Fitting a nanobody to shikimate kinase from Neisseriaceae

The site on this shikimate kinase from Neisseriaceae posed a mixed chemical problem. Greasy helical surface lay beside acidic side chains and exposed backbone, so a binder had to cover nonpolar atoms without leaving polar ones short of partners. All structures and binding effects described here were computed, and none was measured.

Target sequence: MEHAERASSLLKLISHPHRLMILCLLAQSERNVTEIVNIIGINQTAVSNHLAKLRAKGVVDYTRYHRILQYRITSPEIFNLLEAMCQVYCATDREAKQ

Starting nanobody: QVQLQESGGGLVQAGGSLRLSCAASGNIDKNAYMGWYRQAPGKEREFVAAITGSGNPVYADSVKGRFTISRDNAKNTVYLQMNSLKPEDTAVYYCASIIRWYWGQGTQVTVSS

Predicted starting complex, target first:
């Protein structure tokens, strides 16, 4: 029961396409909000709200450098999940290029 | 192009320690994650640990308190200090830029009982 609830909570969190995109970007490197906004192309308030939801669930956190919040992934389960998903998407991208 | 070269694997008795190294050649983004995955025979590859250039580590629950990841940005090298090793830690350990496009060849770690 506990394992199913944890898995369900994580899946609900990443089912939003923008939150999934944010996690994919953060798995590559730490990023601040401006960098995420520029890449995803949604407004800063929306990005900040998604990051707040991720942080509330213990998936991301930040370090403050003056006025900049530099976000990073803190959940090891996310690295496993994103690696599995990247095998699908990254392999497709590689194969399409071939 | 980034190339990753692992070293430091070997045979060790349970309770022992090993230190893995991963030297990266090429330009690695200062903020990029580098880390370790492992794969035991007949099992799926699993995340072990990752660290950014700013020194913020993430560990799998199975290794917390026993493994320490560190990074020397001047040498472009990531280290995995593995203490209190158990037979279930036996695996090929892969250094990775965390998205799978850049992987090392792997280094074998065998922990005997």
């Amino acid at each position: 029961m506990e394992h199913a609830e944890r898995a369900s909570s994580l899946l609900k969190l990443i089912s939003h396409p923008h939150r999934l995109m944010i996690l994919c970007l953060l798995a590559q490197s730490e990023r601040n909000v401006t960098e995420i906004v520029n890449i995803i192309g949604i407004n800063q308030t929306a990005v900040s709200n998604h990051l707040a939801k991720l942080r509330a669930k213990g998936v991301v956190d930040y370090t403050r450098y003056h006025r900049i919040l530099q976000y990073r992934i803190t959940s090891p389960e996310i690295f496993n999940l994103l690696e599995a998903m990247c095998q699908v998407y990254c392999a497709t991208d590689r194969e399409a290029k071939q | 192009q980034v190339q990753l070269q692992e070293s430091g694997g070997g045979l060790v008795q349970a309770g022992g320690s090993l230190r893995l190294s991963c030297a990266a050649s090429g330009n690695i983004d200062k903020n990029a994650y580098m880390g370790w995955y492992r794969q035991a025979p007949g099992k799926e590859r699993e995340f072990v640990a990752a660290i950014t250039g700013s020194g913020n580590p993430v560990y799998a629950d199975s290794v917390k308190g026993r493994f320490t990841i560190s990074r020397d940005n001047a040498k472009n090298t990531v280290y995995l200090q593995m203490n209190s090793l158990k037979p279930e830690d036996t695996a090929v350990y892969y250094c990775a830029s965390i998205i799978r496009w850049y992987w090392g060849q792997g280094t074998q770690v065998t922990v005997s009982s």

Numbering runs sequentially along each chain and follows no antibody scheme. In the starting model, nanobody residues Y33, F47, V58 and I98 surrounded the target's F79. The CDR2 loop hydrogen-bonded to the target's E30, while framework residues Y37 and W103 lay against its E83. Each variant was compared with the running best, initially this design.

The first swap was Y to R at position 59 in CDR2, where the tyrosine only grazed the target's P76. Predicted binding was unchanged. Arginine grazed the same proline, so its charge probably found no partner. Y59 stayed.

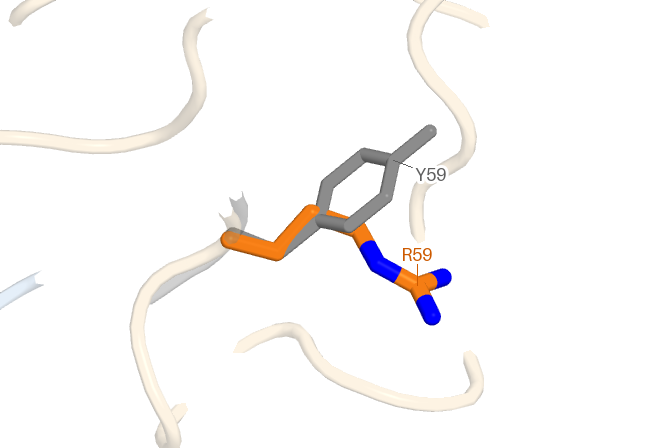
Y to R at position 59, with no target residue near enough to draw; close-ups show the old side chain gray, the new one orange and target residues blue. In every panel, a dashed line is a polar contact in that particular model; the text follows the consensus of the predictions, so the two can differ.

In CDR1, N to S at position 31 replaced a residue in faint contact with the target's S29, E30 and Q70. The swap was predicted to be tolerated. Serine brushed Q28, S29 and E30, suggesting that either polar residue could occupy this rim position. It was not adopted.

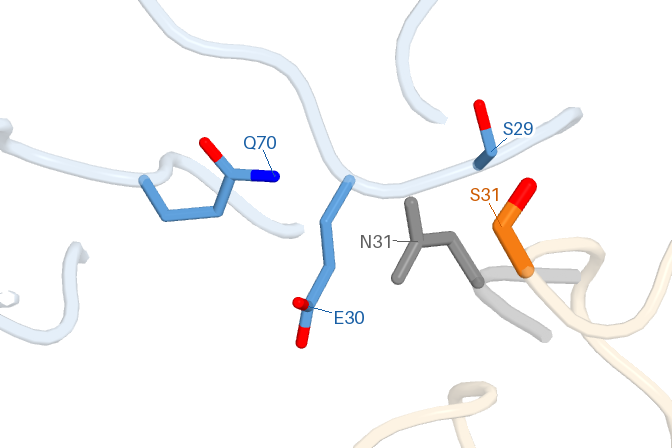
N to S at position 31, with target S29, E30 and Q70.

T to S at position 52 removed a methyl group from a CDR2 residue that both hydrogen-bonded to the target's E30 and lay against it. This variant ranked higher and became the running best. Serine kept both interactions. Elsewhere, the nanobody's A50 settled onto F79, while its Y33 lost a hydrogen bond to the backbone of target I73. The smaller side chain may have let the loop seat more comfortably.

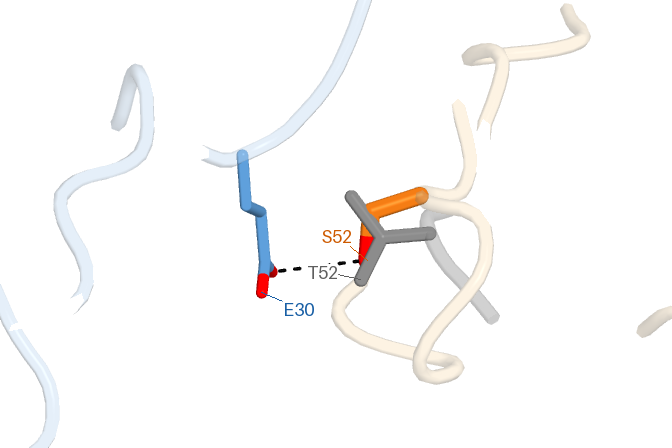
T to S at position 52, with target E30.

Next came Y to F at position 33 in CDR1. The tyrosine rested on the target's A27, S29 and F79, and its backbone hydrogen-bonded to that of Q28. Predicted binding was reduced, and Y33 was retained. The complex could not be modelled reliably, leaving no new contacts to inspect. The hydroxyl may have mattered near the target's polar backbone, even though its bond to I73 was absent from the running best.

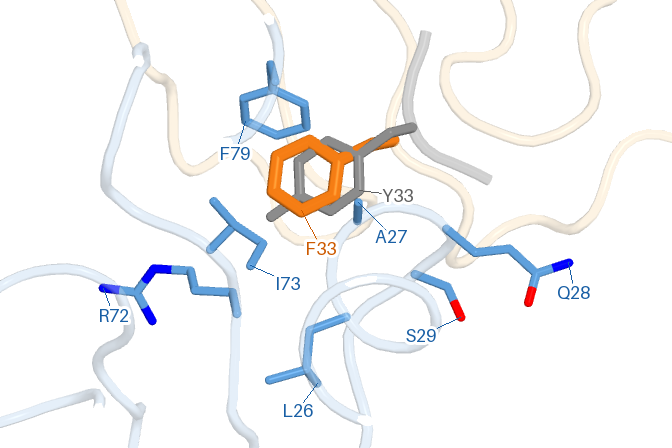
Y to F at position 33, with target L26 to S29, R72, I73 and F79.

S to R at position 52 put a long, positive side chain in place of the serine bonded to the target's E30. The swap was computed to be unfavorable and was dropped. No dependable binding geometry emerged. Opposite charges can attract, but arginine was probably too large for the space.

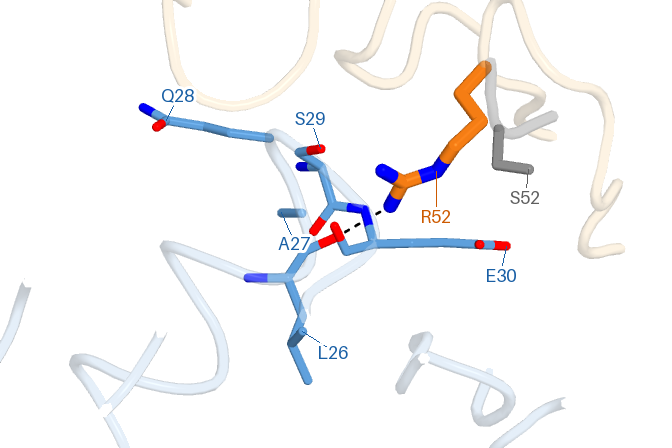
S to R at position 52, with target L26 to E30.

The nanobody's A32 made only glancing contact with the target's Q28 and S29. With A to Y at position 32, the variant ranked about level with the running best. The ring did lie against Q28, but covering that polar side chain apparently added little. Alanine remained.

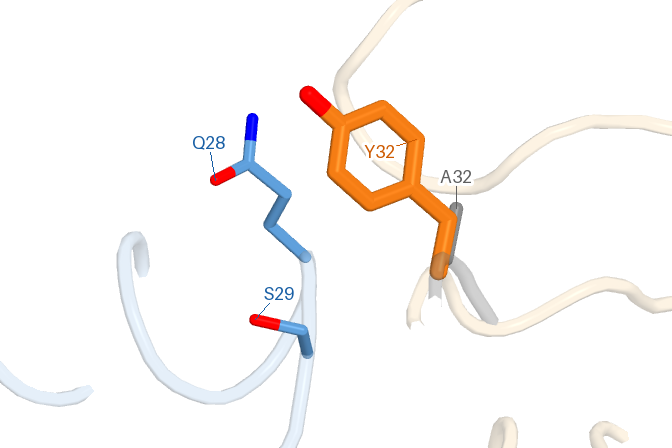
A to Y at position 32, with target Q28 and S29.

S to V at position 52 exchanged the hydroxyl-bearing partner of the target's E30 for a branched hydrocarbon. This was predicted to be severely damaging, and S52 was kept. The model gave no trustworthy placement. Valine is nearly the shape of the original threonine but cannot hydrogen-bond through its side chain, which points to the hydroxyl as the important feature.

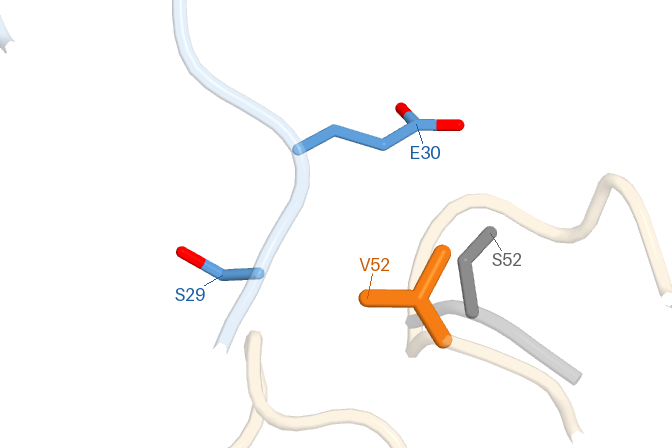
S to V at position 52, with target S29 and E30.

Nearby, S to T at position 54 added a methyl group to another hydrogen-bond partner of the target's E30. Predicted binding held steady, so the running best stood. Threonine preserved the bond and also leaned on E30, while the nanobody's W101 lost contact with E83. There seemed to be room for the methyl but no net benefit.

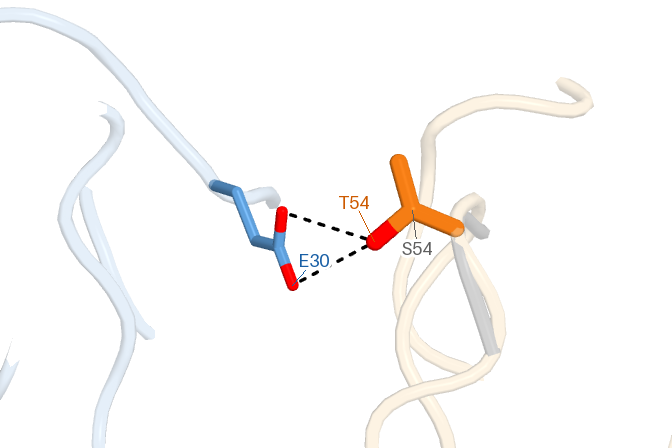
S to T at position 54, with target E30.

In CDR3, W to Y at position 101 altered a ring that lay across the target's L82, E83 and C86. The variant was superior by the score and was carried forward. Tyrosine contacted C86 and T92, and the nanobody's Y33 regained its bond to the I73 backbone. A small shift of the whole interface may have helped, but the local contacts offered no clear explanation.

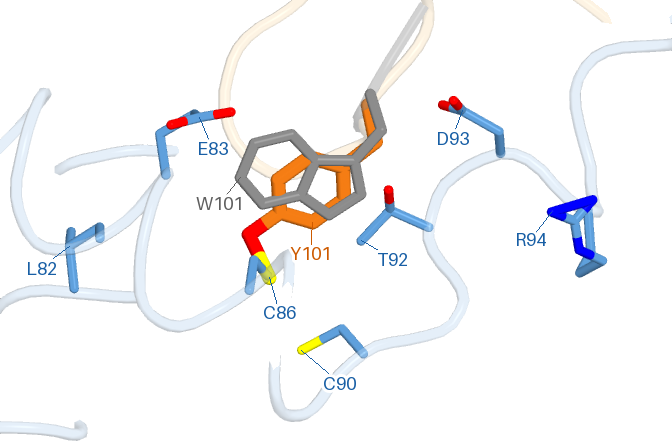
W to Y at position 101, with target residues including L82, E83, C86 and T92.

Y to F at position 33 was then tried on this background, where the tyrosine touched the target's A27, S29 and F79 and bonded to the backbones of Q28 and I73. It ranked lower and was set aside. Phenylalanine kept the packing and the Q28 backbone bond, and added contact with Q28 and R72, but the I73 bond was gone. Extra packing apparently could not replace a polar group on the ring.

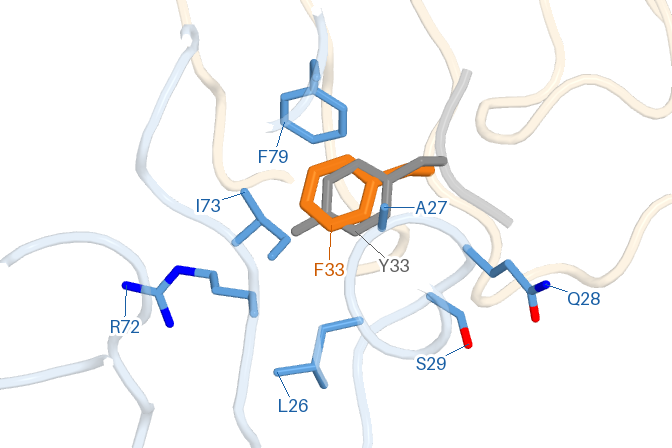
Y to F at position 33, with target L26 to S29, R72, I73 and F79.

Y to L at position 102 changed a CDR3 residue that merely skimmed the target's A96. The swap was computed to be neutral and was not kept. Leucine made no lasting contact, while the nanobody's Y101 picked up Q87 and its I99 let go of L82. Position 102 probably lay outside the working interface.

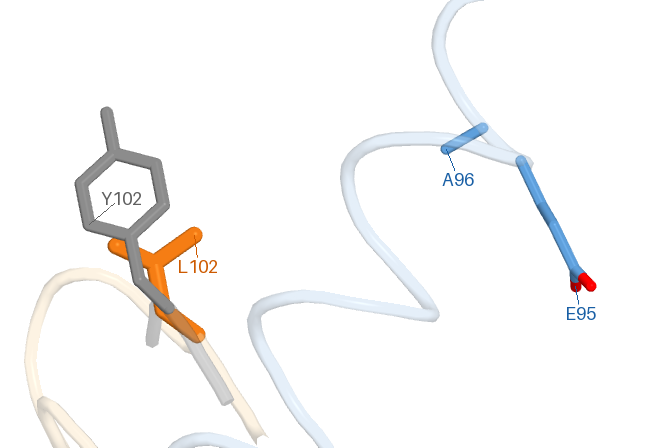
Y to L at position 102, with target E95 and A96.

Y to W at position 33 enlarged the ring that sat on the target's A27, S29 and F79, beside the backbone bonds to Q28 and I73. Predicted binding improved, making this the running best. Tryptophan covered A27, Q28, S29 and F79, kept the Q28 backbone bond, and bonded to the backbone of L26 instead of I73. The nanobody's I99 lost contact with A27. The indole likely succeeded by combining a broad face with an NH donor, which phenylalanine lacks.

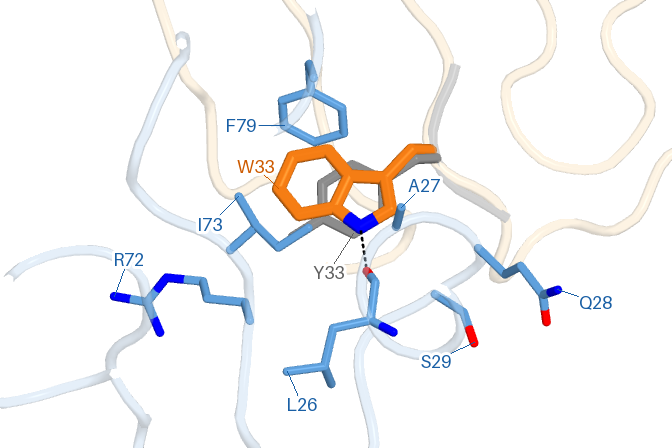
Y to W at position 33, with target L26 to S29, R72, I73 and F79.

With W33 and Y101 in place, S to R at position 52 again replaced the serine that bonded to and packed against the target's E30. The variant was far inferior by the score and was discarded. Its placement was once more too uncertain to interpret, consistent with a cramped site.

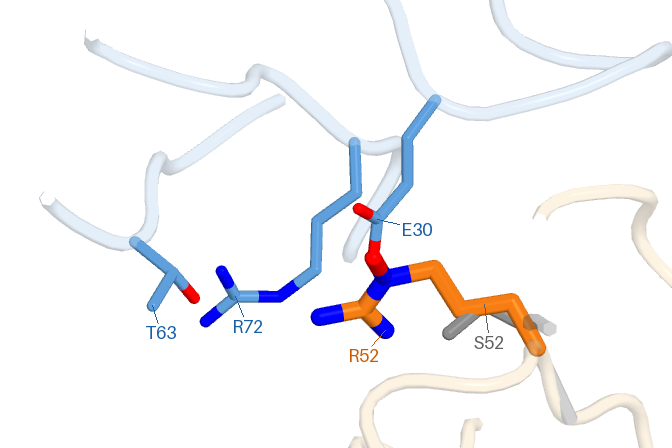
S to R at position 52, with target E30, T63 and R72.

I to E at position 99 brought a negative charge to a CDR3 residue resting on the target's Q28. The ranking hardly moved, and I99 stayed. Glutamate only brushed Q28, and a salt bridge between the nanobody's R45 and the target's E83 disappeared. Neither lost contact seemed decisive.

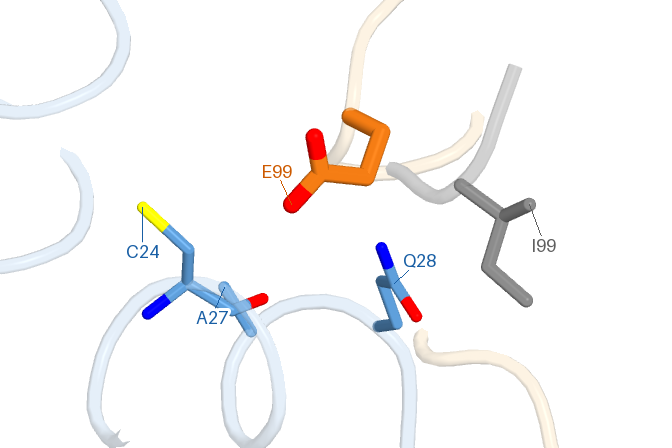
I to E at position 99, with target C24, A27 and Q28.

I to L at position 98 moved the branch point of a CDR3 side chain that touched the target's A27 and F79. The swap was predicted to be advantageous and joined the running best. Leucine packed against F79 alone. Its shape may have suited that ring better, although the contacts themselves did not account for the gain.

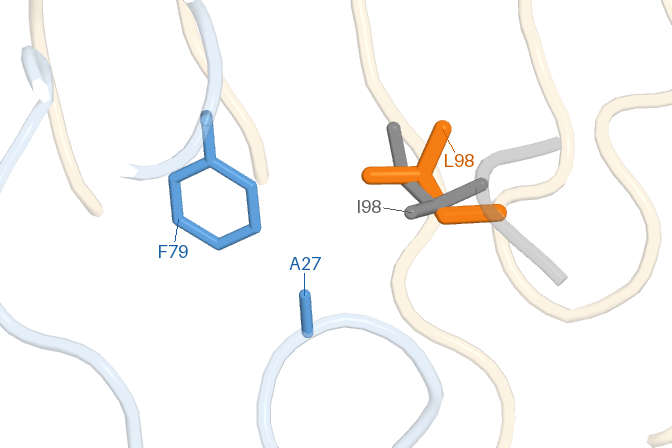
I to L at position 98, with target A27 and F79.

I to G at position 99 removed the side chain lying on the target's Q28. It was predicted to be tolerated, and the running best was left as it was. Glycine made only faint contact with A27 and Q28. Together with the glutamate result, this suggested that the isoleucine contributed little.

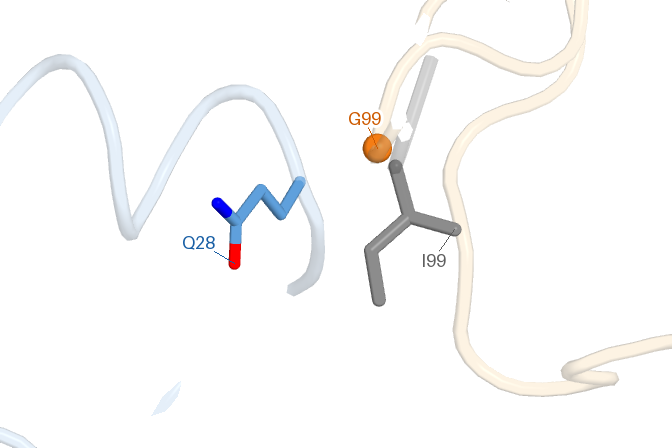
I to G at position 99, with target Q28.

Y to W at position 101 restored the original residue where tyrosine now lay on the target's E83 and C86. Predicted binding was essentially unchanged, so Y101 remained. Tryptophan covered L82, E83 and C86 as before. Tyrosine's earlier advantage may therefore have depended on the surrounding sequence.

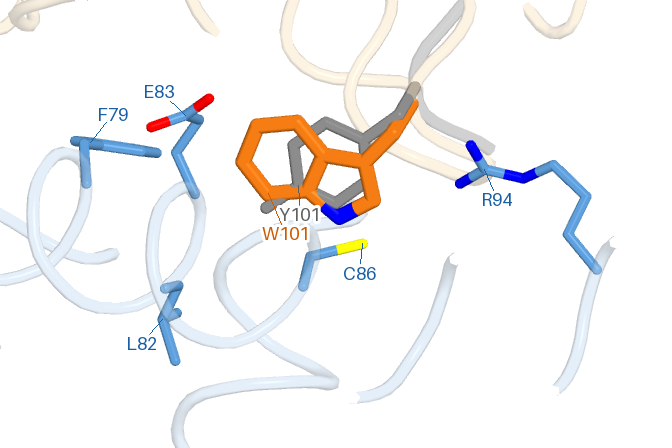
Y to W at position 101, with target F79, L82, E83, C86 and R94.

The best design overall carried W33, S52, L98 and Y101. It ranked far higher than the start, and its interface was predicted with confidence.

Final nanobody: QVQLQESGGGLVQAGGSLRLSCAASGNIDKNAWMGWYRQAPGKEREFVAAISGSGNPVYADSVKGRFTISRDNAKNTVYLQMNSLKPEDTAVYYCASLIRYYWGQGTQVTVSS

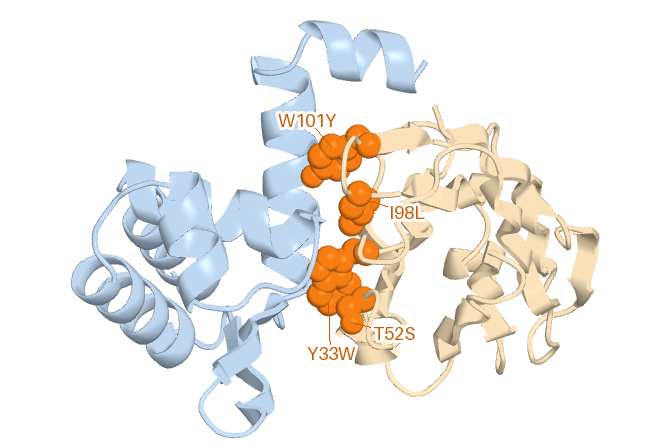
The whole final complex, with the target pale blue, the nanobody pale orange and side chains that differ from the start as orange spheres.

For this target, the predictions favored a nonpolar enclosure around its F79, built from nanobody W33, F47, A50, V58 and L98, with leucine preferred to isoleucine at 98. Position 33 did best with a large aromatic able to donate a hydrogen bond to the target backbone. The target's E30 was best served by small polar partners at nanobody positions 52, 54 and 56, particularly serine at 52. Either tyrosine or tryptophan at 101 could cover the target's E83 and C86. Framework residues Y37, R45 and W103 also met E83, though they were never varied, and neither was D61, which sat near the like charge of the target's E77. Nanobody positions 31, 32, 59, 99 and 102 were indifferent to the swaps tried. The predictions argued against phenylalanine at 33, and against bulk or loss of the hydroxyl at 52, even when the replacement offered an opposite charge to E30.